# A nanobody against a MaoC-like domain-containing protein

The target, a MaoC-like domain-containing protein from Actinomycetota: MRIEVTEEFIRSGSSAFGVDVAVHHDRNAAQAAGLRHIIMSTPHLSALMEAVVVSTFGGRVRDLRISMIRPVFAGTTVEIDVAQTHAGWAVTMTDVEQPDRALCAAACS

The starting nanobody, numbered sequentially along its chain: QVQLVESGGGLVQAGDSLRLSCAASGRTISTDTVAWFRQAPGKEREFVAAIILGDGSTYYADSVRGRFTISKDNAKNTVNLRMNSLKSEDTAIYYCAATADNYPFLVRRPIFYQYWGQGTQVTVSS

In silico complex, binder last:
């Protein structure tokens, strides 16, 4: 699944999950923290990855654990891939312009 | 509203140990990173330690590495800071902080944390 990560997408997701940390809302605050732009929040990413698993394989997702490897910046187009494992599912998000480098990964059952 | 409540502060002598605890009260929220910061009189708030609850990864300021240990107590549902070999330089108000994010490269930055406790005083006399 391919998604455009816009500023509005990031802000809407952060607000929906009650994540009020400035690096998700304010470009100047993100830059002061050493980031070139605002970034997606972890609860938003977890919910997005869960939704992709459900839409691909159906059923319910339990015990999703996410690892944040690199920031998911506003202006990135991402690819989300799901693979079935012995324990459940593995989910990987990559920048379509840097497909050999994962941005985040999750495992769930 | 979420409140973080620190406990375990006090007056001790150099070389002593002390254990701080951080508990959340109020509404249940998603929290994935918990940290301790400290602030001495006339100084800026500084990072002490952090734990990412999902994978158990821990992070320490260089000034406390090897002396302090951050851990999760699942039975009490608290995050603890065990402080050994205390020095007078460790005298400060210690703050617990938490966020729903788990970005390892941001754990040292106060801007990363959404929730803060009111602090507990630790005083180390010589």
């Amino acid at each position: 699944m391919r998604i455009e990560v816009t500023e509005e997408f990031i802000r809407s997701g952060s607000s929906a999950f009650g994540v009020d940390v400035a690096v998700h809302h304010d470009r100047n605050a993100a830059q002061a923290a050493g980031l070139r732009h605002i970034i997606m929040s972890t609860p938003h990413l977890s919910a997005l990855m869960e939704a992709v698993v459900v839409s691909t394989f159906g059923g319910r997702v339990r015990d999703l654990r996410i690892s944040m490897i690199r920031p998911v910046f506003a202006g990135t187009t991402v690819e989300i891939d799901v693979a079935q494992t012995h324990a459940g599912w593995a989910v990987t998000m990559t920048d379509v312009e840097q497909p050999d480098r994962a941005l985040c990964a999750a495992a769930c059952s | 509203q979420v409140q973080l409540v620190e406990s375990g502060g006090g007056l001790v002598q150099a070389g002593d140990s002390l254990r701080l605890s951080c508990a959340a009260s109020g509404r249940t929220i998603s929290t994935d990173t918990v940290a301790w910061f400290r602030q001495a009189p006339g100084k800026e708030r500084e990072f002490v330690a952090a734990i990412i609850l999902g994978d158990g990864s821990t992070y320490y300021a260089d000034s406390v590495r090897g002396r302090f240990t951050i851990s999760k107590d699942n039975a009490k549902n608290t995050v603890n800071l065990r402080m050994n070999s205390l020095k007078s330089e460790d005298t400060a108000i210690y703050y617990c902080a938490a966020t729903a994010d788990n970005y390892p490269f941001l754990v040292r930055r106060p801007i990363f944390y959404q929730y803060w406790g009111q602090g507990t005083q630790v005083t180390v006399s010589s």

All structures and binding outcomes here came from computation, and none was measured.

## CDR3 around target P43 and H24

The first mutant, A100->G/F112->Y, was predicted to be damaging. In the binder's CDR3, A100 had rested on target P43, and glycine, lacking the methyl group, only grazed it. Position 112 stayed marginal, while binder N102 and Q114 lost hydrogen bonds to the target's backbone. The starting design remained the template, the running best against which each mutant was judged.

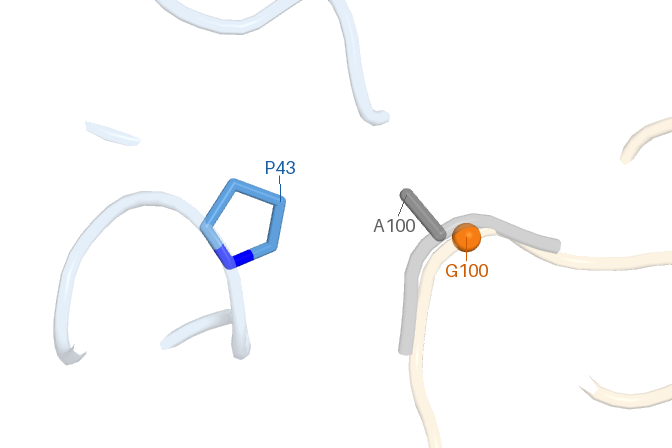
A100->G beside target P43, with the old side chain gray, the new one orange and target residues blue. These views use one predicted model apiece and draw its polar contacts as dashes; the text goes by what most predictions agree on, which may be fewer bonds.

A100->P/Y103->F/R109->L was predicted to be advantageous and became the template. P100 reached target V19 as well as P43. F103 gave up tyrosine's hydrogen bond to the target's M40 backbone, but kept I39 and M68 and added H24. L109 still lay against target A33, without arginine's hydrogen bond. Nonpolar contact seemed to suit these sites, though we cannot credit any single edit.

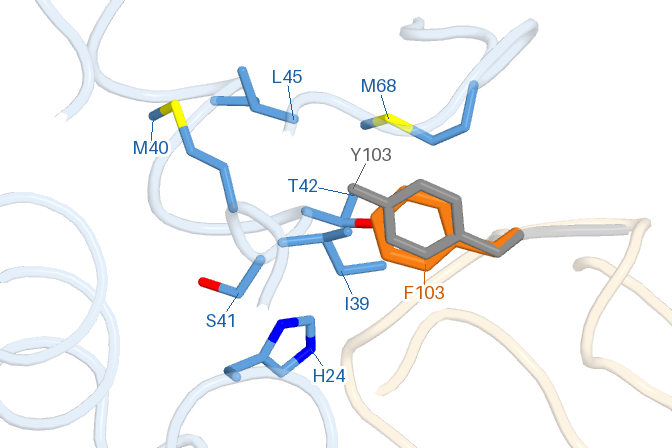
Y103->F among target H24, I39, M40 and M68.

For T99->A/D101->N/L106->P, the prediction was severely damaging. Binder D101 had hydrogen-bonded to target H24 and the T42 backbone. The nanobody now docked differently, with none of the edited residues in steady contact. Asparagine lacks aspartate's charge and proline restricts a loop, so either could have contributed.

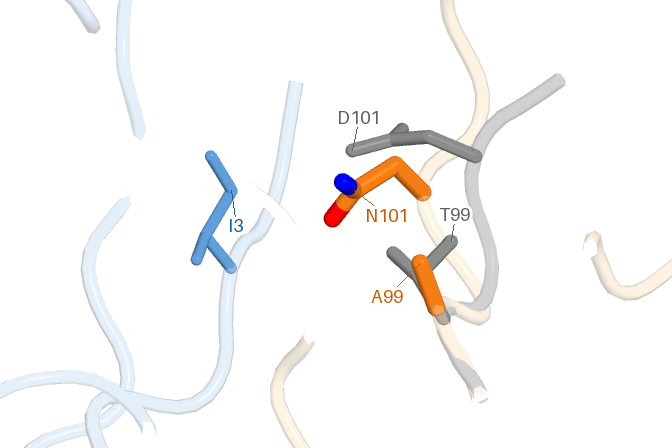
D101->N and T99->A with target I3, the old binder laid onto the new pose.

G54->S/P100->L/I111->G was also predicted to be very damaging. L100 kept target P43 but lost V19, and G111 had no side chain to cover target A29. In CDR2, position 54 only brushed target R65 either way, so the lost hydrophobic contacts were the likelier cause.

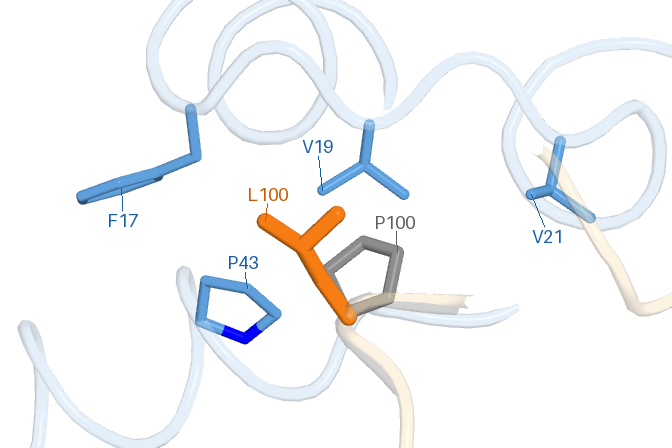
P100->L near target V19 and P43.

P100->K/F112->W came out as strongly damaging in the prediction. K100 hydrogen-bonded to the target's F17 backbone but left P43. W112 reached target V23, H24 and I39, while binder D101 and F103 lost their packing against H24, and I111 lost A29. The large indole may have crowded its neighbours out.

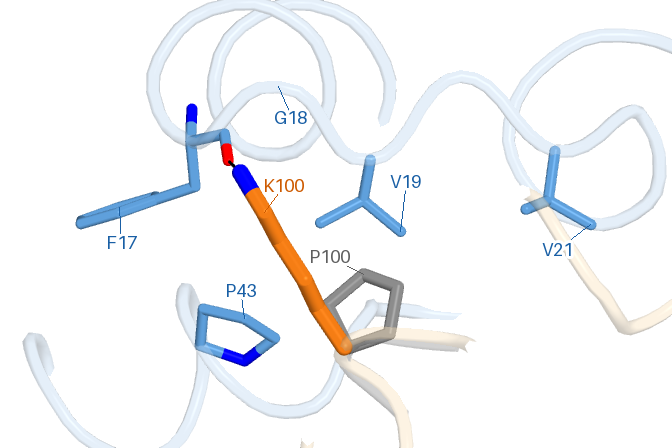
P100->K near target F17, V19 and P43.

Next came D101->G/Y115->F, predicted to be highly damaging. Glycine gave up the hydrogen bonds to target H24 and T42, and binder P100 slipped off P43. Since Y115 had merely skimmed target G18, the missing aspartate probably mattered most.

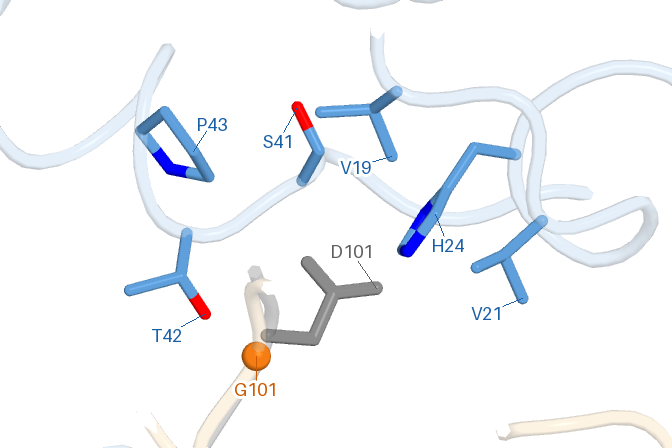
D101->G opposite target H24, T42 and P43.

## CDR3 near target P71, A29 and V21

F105->Y/L106->D/I111->Y was predicted to be severely damaging. In the template, F105 lay on target R70 and P71, L106 near L35, and I111 on A29. The mutant could not be placed reliably, so we can only suspect that a charge and added hydroxyls suited these largely nonpolar spots poorly.

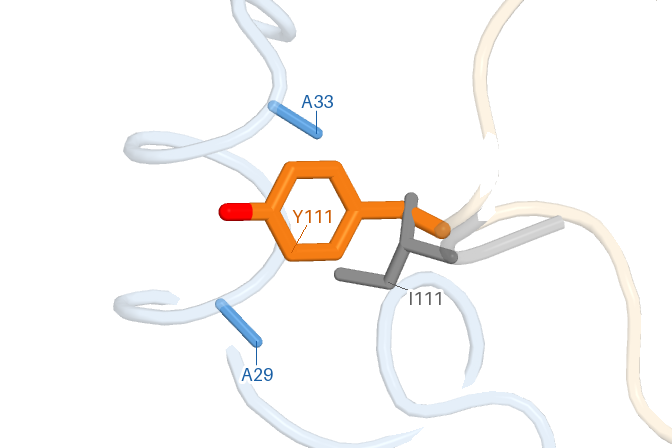
I111->Y near target A29 and A33.

With P104->R/F112->S, the prediction was advantageous, and both edits entered the template. P104 had only grazed target M68, and arginine found no steady partner. Serine, like phenylalanine before it, just brushed target V21. The contacts did not explain the gain.

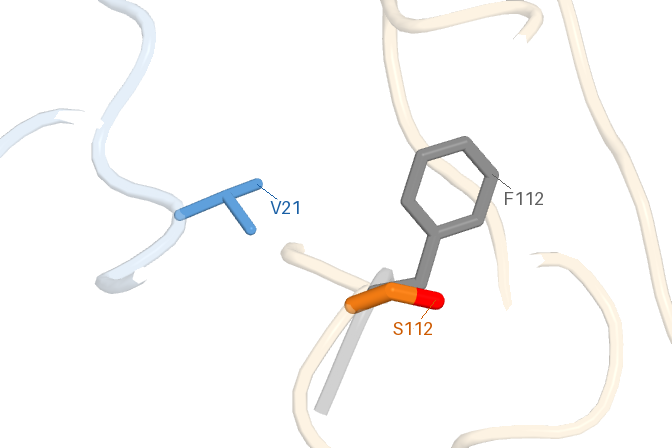
F112->S beside target V21.

The pair T99->A/Y113->D was predicted to be very damaging. Both original residues had only skimmed target V21, yet no reliable complex emerged. Perhaps they supported the loop's shape, a role that target contacts would not reveal.

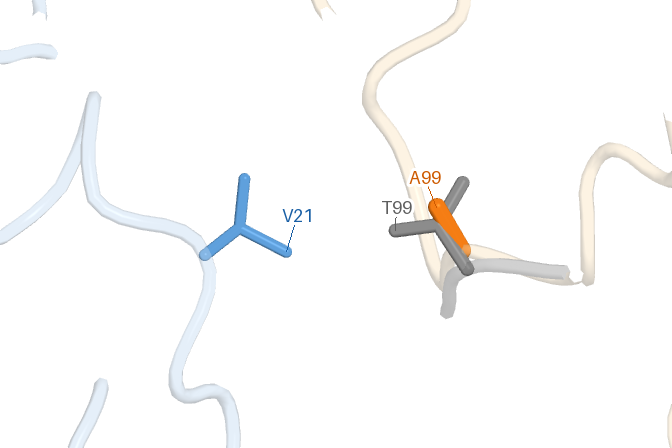
T99->A near target V21, the mutant laid onto the template's pose.

Prediction marked D101->I/F105->L/L109->Y as strongly damaging, with no dependable binding mode. Isoleucine could not supply aspartate's hydrogen bonds to target H24 and T42. But the ring on target P71 and the leucine on A33 had changed too, leaving the blame unresolved.

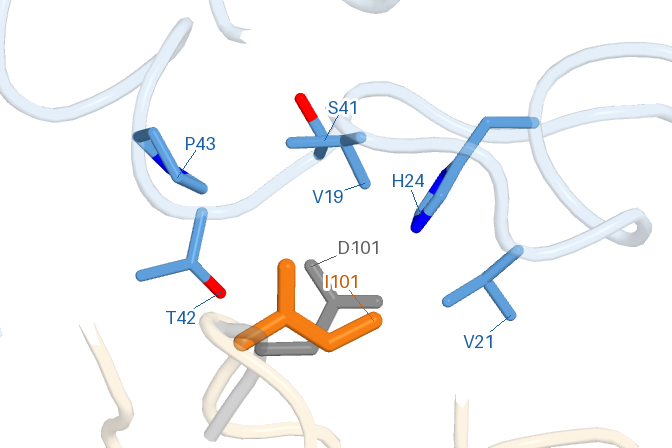
D101->I near target H24 and T42, the mutant laid onto the template's pose.

F105->Y/L109->N/I111->G was likewise predicted to be highly damaging. Y105 kept target P71 and added R70, but N109 drew back from A33, G111 left A29, and binder N102 lost its packing against T42. Uncovering the alanines on that target helix plausibly cost more than the tyrosine offered.

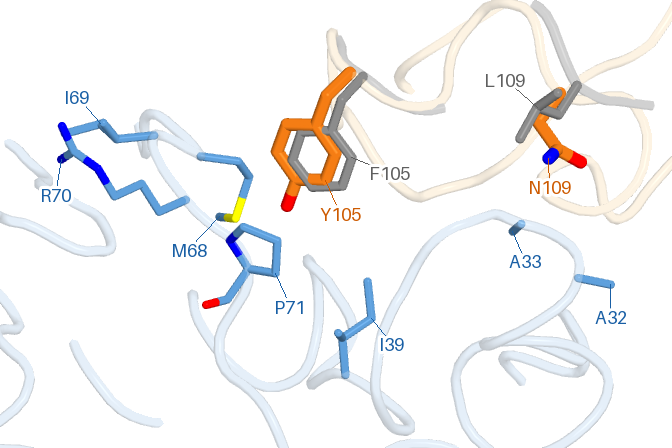
F105->Y and L109->N with target A33, R70 and P71.

## CDR2 and the middle of CDR3

L53->G/D55->W/R104->P was predicted to be advantageous, and all three edits joined the template. None of the outgoing residues had held a steady contact. Now W55 lay against target R65, where an indole can meet both the aliphatic stem and the charged tip, and the restored P104 met target M68. G53 stayed out of contact, though it may have made room. Binder F103 also gained target L45 and F105 gained R70, while N102 lost a hydrogen bond to T42.

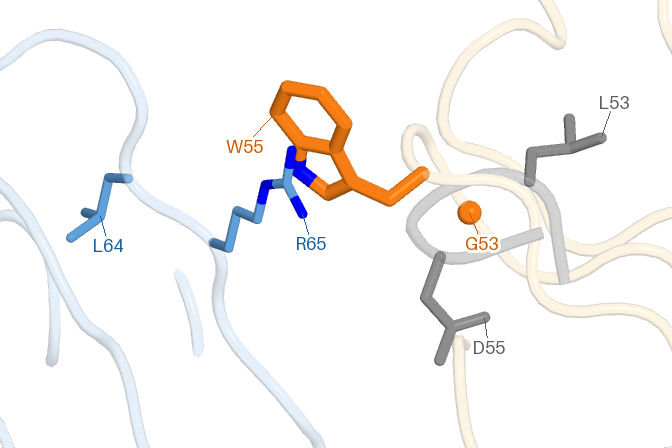
D55->W and L53->G beside target L64 and R65.

F105->H/I111->W, we found, was predicted to be severely damaging. The smaller, more polar histidine kept target P71 but lost I69 and R70. W111 traded target A29 for V23 and A33, apparently displacing binder L109 from A33. Binder F103 also let go of target S41 and L45.

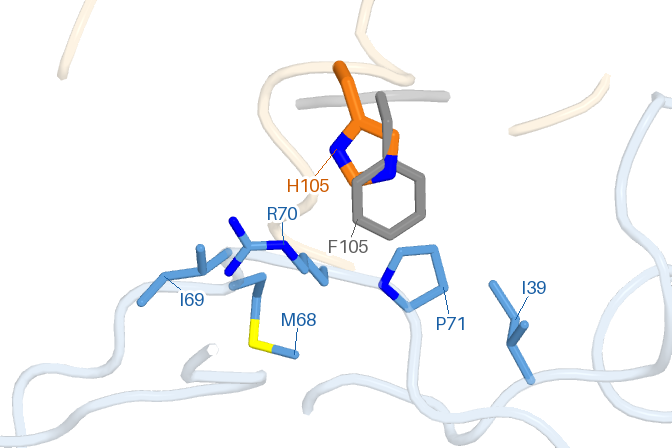
F105->H beside target I69, R70 and P71.

The mutant T99->Y/P104->L/L106->W was predicted to be very damaging. Y99 took over the hydrogen bonds to target H24 and the T42 backbone, and W106 spread from target L35 to I39 and P71. But notice the price: the pose shifted, binder D101 lost H24, P100 left V19 and P43, and L104 missed M68. The new contacts seemed to come at the expense of established ones.

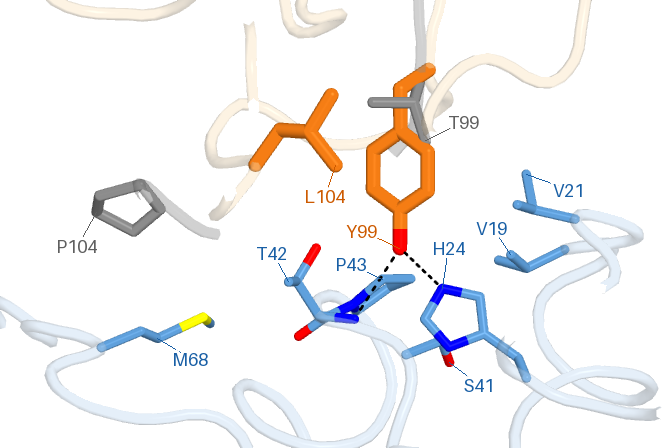
T99->Y and P104->L with target V19, H24, T42 and M68.

## The sites at target H24 and T42

D101->E/L109->I/S112->K gave a strongly damaging prediction, and the complex could not be modelled with confidence. Glutamate kept the charge but added a carbon, perhaps too much reach for target H24 and T42. A differently branched residue at target A33 and a lysine near V21 could also have interfered.

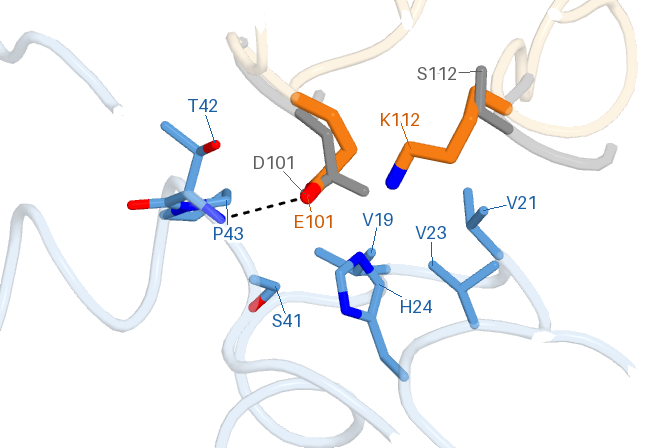
D101->E and S112->K near target V21, H24 and T42.

W55->K/D101->V was predicted to be highly damaging as well, again without a trustworthy pose. Lysine put a positive charge where tryptophan had covered target R65, and valine offered no side-chain hydrogen bonds to H24 or T42. Either might have sufficed.

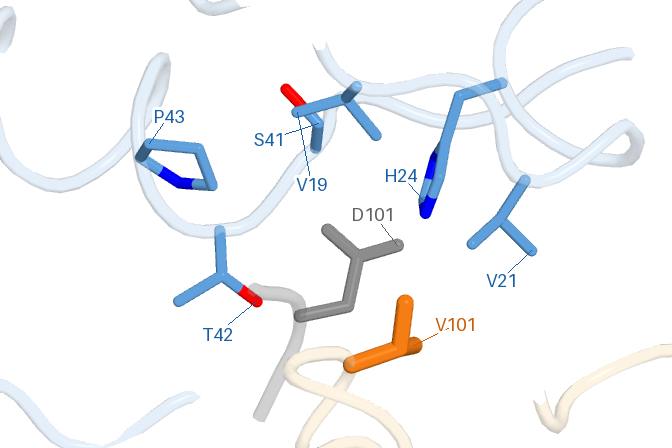
D101->V opposite target H24 and T42.

For L106->R/S112->I/Y113->I, the predicted effect was severely damaging, and docking was uncertain. Of the original residues, only L106 had a firm contact, with target L35, an unpromising partner for arginine. Y113 had no steady target partner, so any cost there was probably indirect.

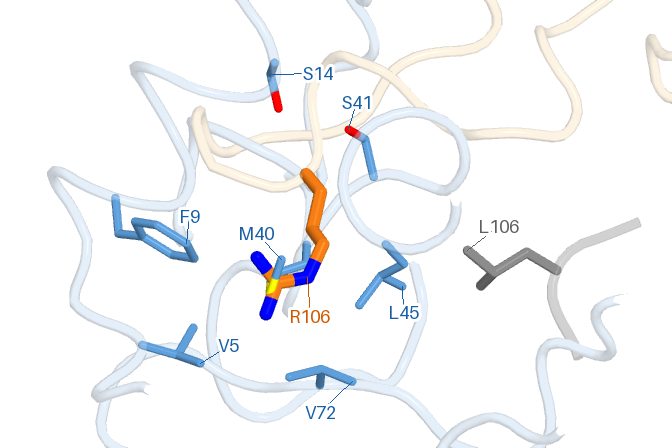
L106->R with target M40, S41 and L45, the mutant laid onto the template's pose.

N102->D/F105->Y/I111->G was predicted to be damaging, so the template stood. D102 preserved the contact with target T42, including a hydrogen bond made through its own backbone. Y105 lost target I69, G111 lost A29, and binder F103 lost L45. W55 extended to target I66 and S67, apparently without making up the difference.

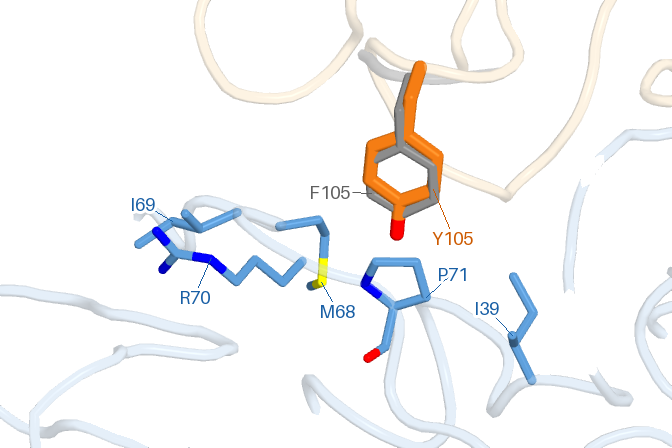
F105->Y beside target I69, R70 and P71.

## The whole interface

The best design carried L53->G/D55->W/A100->P/Y103->F/R109->L/F112->S, with position 104 back at proline. It had a confidently modelled interface and was predicted to bind far better than the start.

Its sequence: QVQLVESGGGLVQAGDSLRLSCAASGRTISTDTVAWFRQAPGKEREFVAAIIGGWGSTYYADSVRGRFTISKDNAKNTVNLRMNSLKSEDTAIYYCAATPDNFPFLVRLPISYQYWGQGTQVTVSS

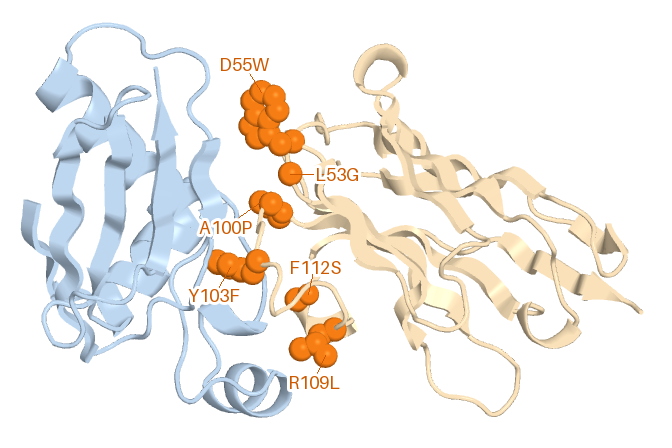
The final complex, with the target pale blue, the binder pale orange and side chains that differ from the start as orange spheres.

So what did this target want? Edits always came in groups, which makes each preference an inference. The predictions favored a short, acidic D101 on the binder, hydrogen-bonded to target H24 and the T42 backbone; every mutant replacing it fared far worse. Beside it, N102 held T42, while Q114 bonded to the target's G18 and D20 backbone.

Around that polar centre, the predictions favored fitted nonpolar side chains on the binder: P100 on target V19 and P43, F103 among I39, L45 and M68, and F105 along I69, R70 and P71. Aliphatic L106, L109 and I111 covered target L35, A33 and A29, respectively, and W55 brought CDR2 against R65. Position 112 did well with a small serine, while 104 appeared in improved designs as both proline and arginine.

The predictions argued against glycine at binder positions 100 and 111, charge at 106, and larger aromatics at 99, 111 or 112 that displaced their neighbours. They also favored leaving T99 and Y113 alone, however little those residues touched the target.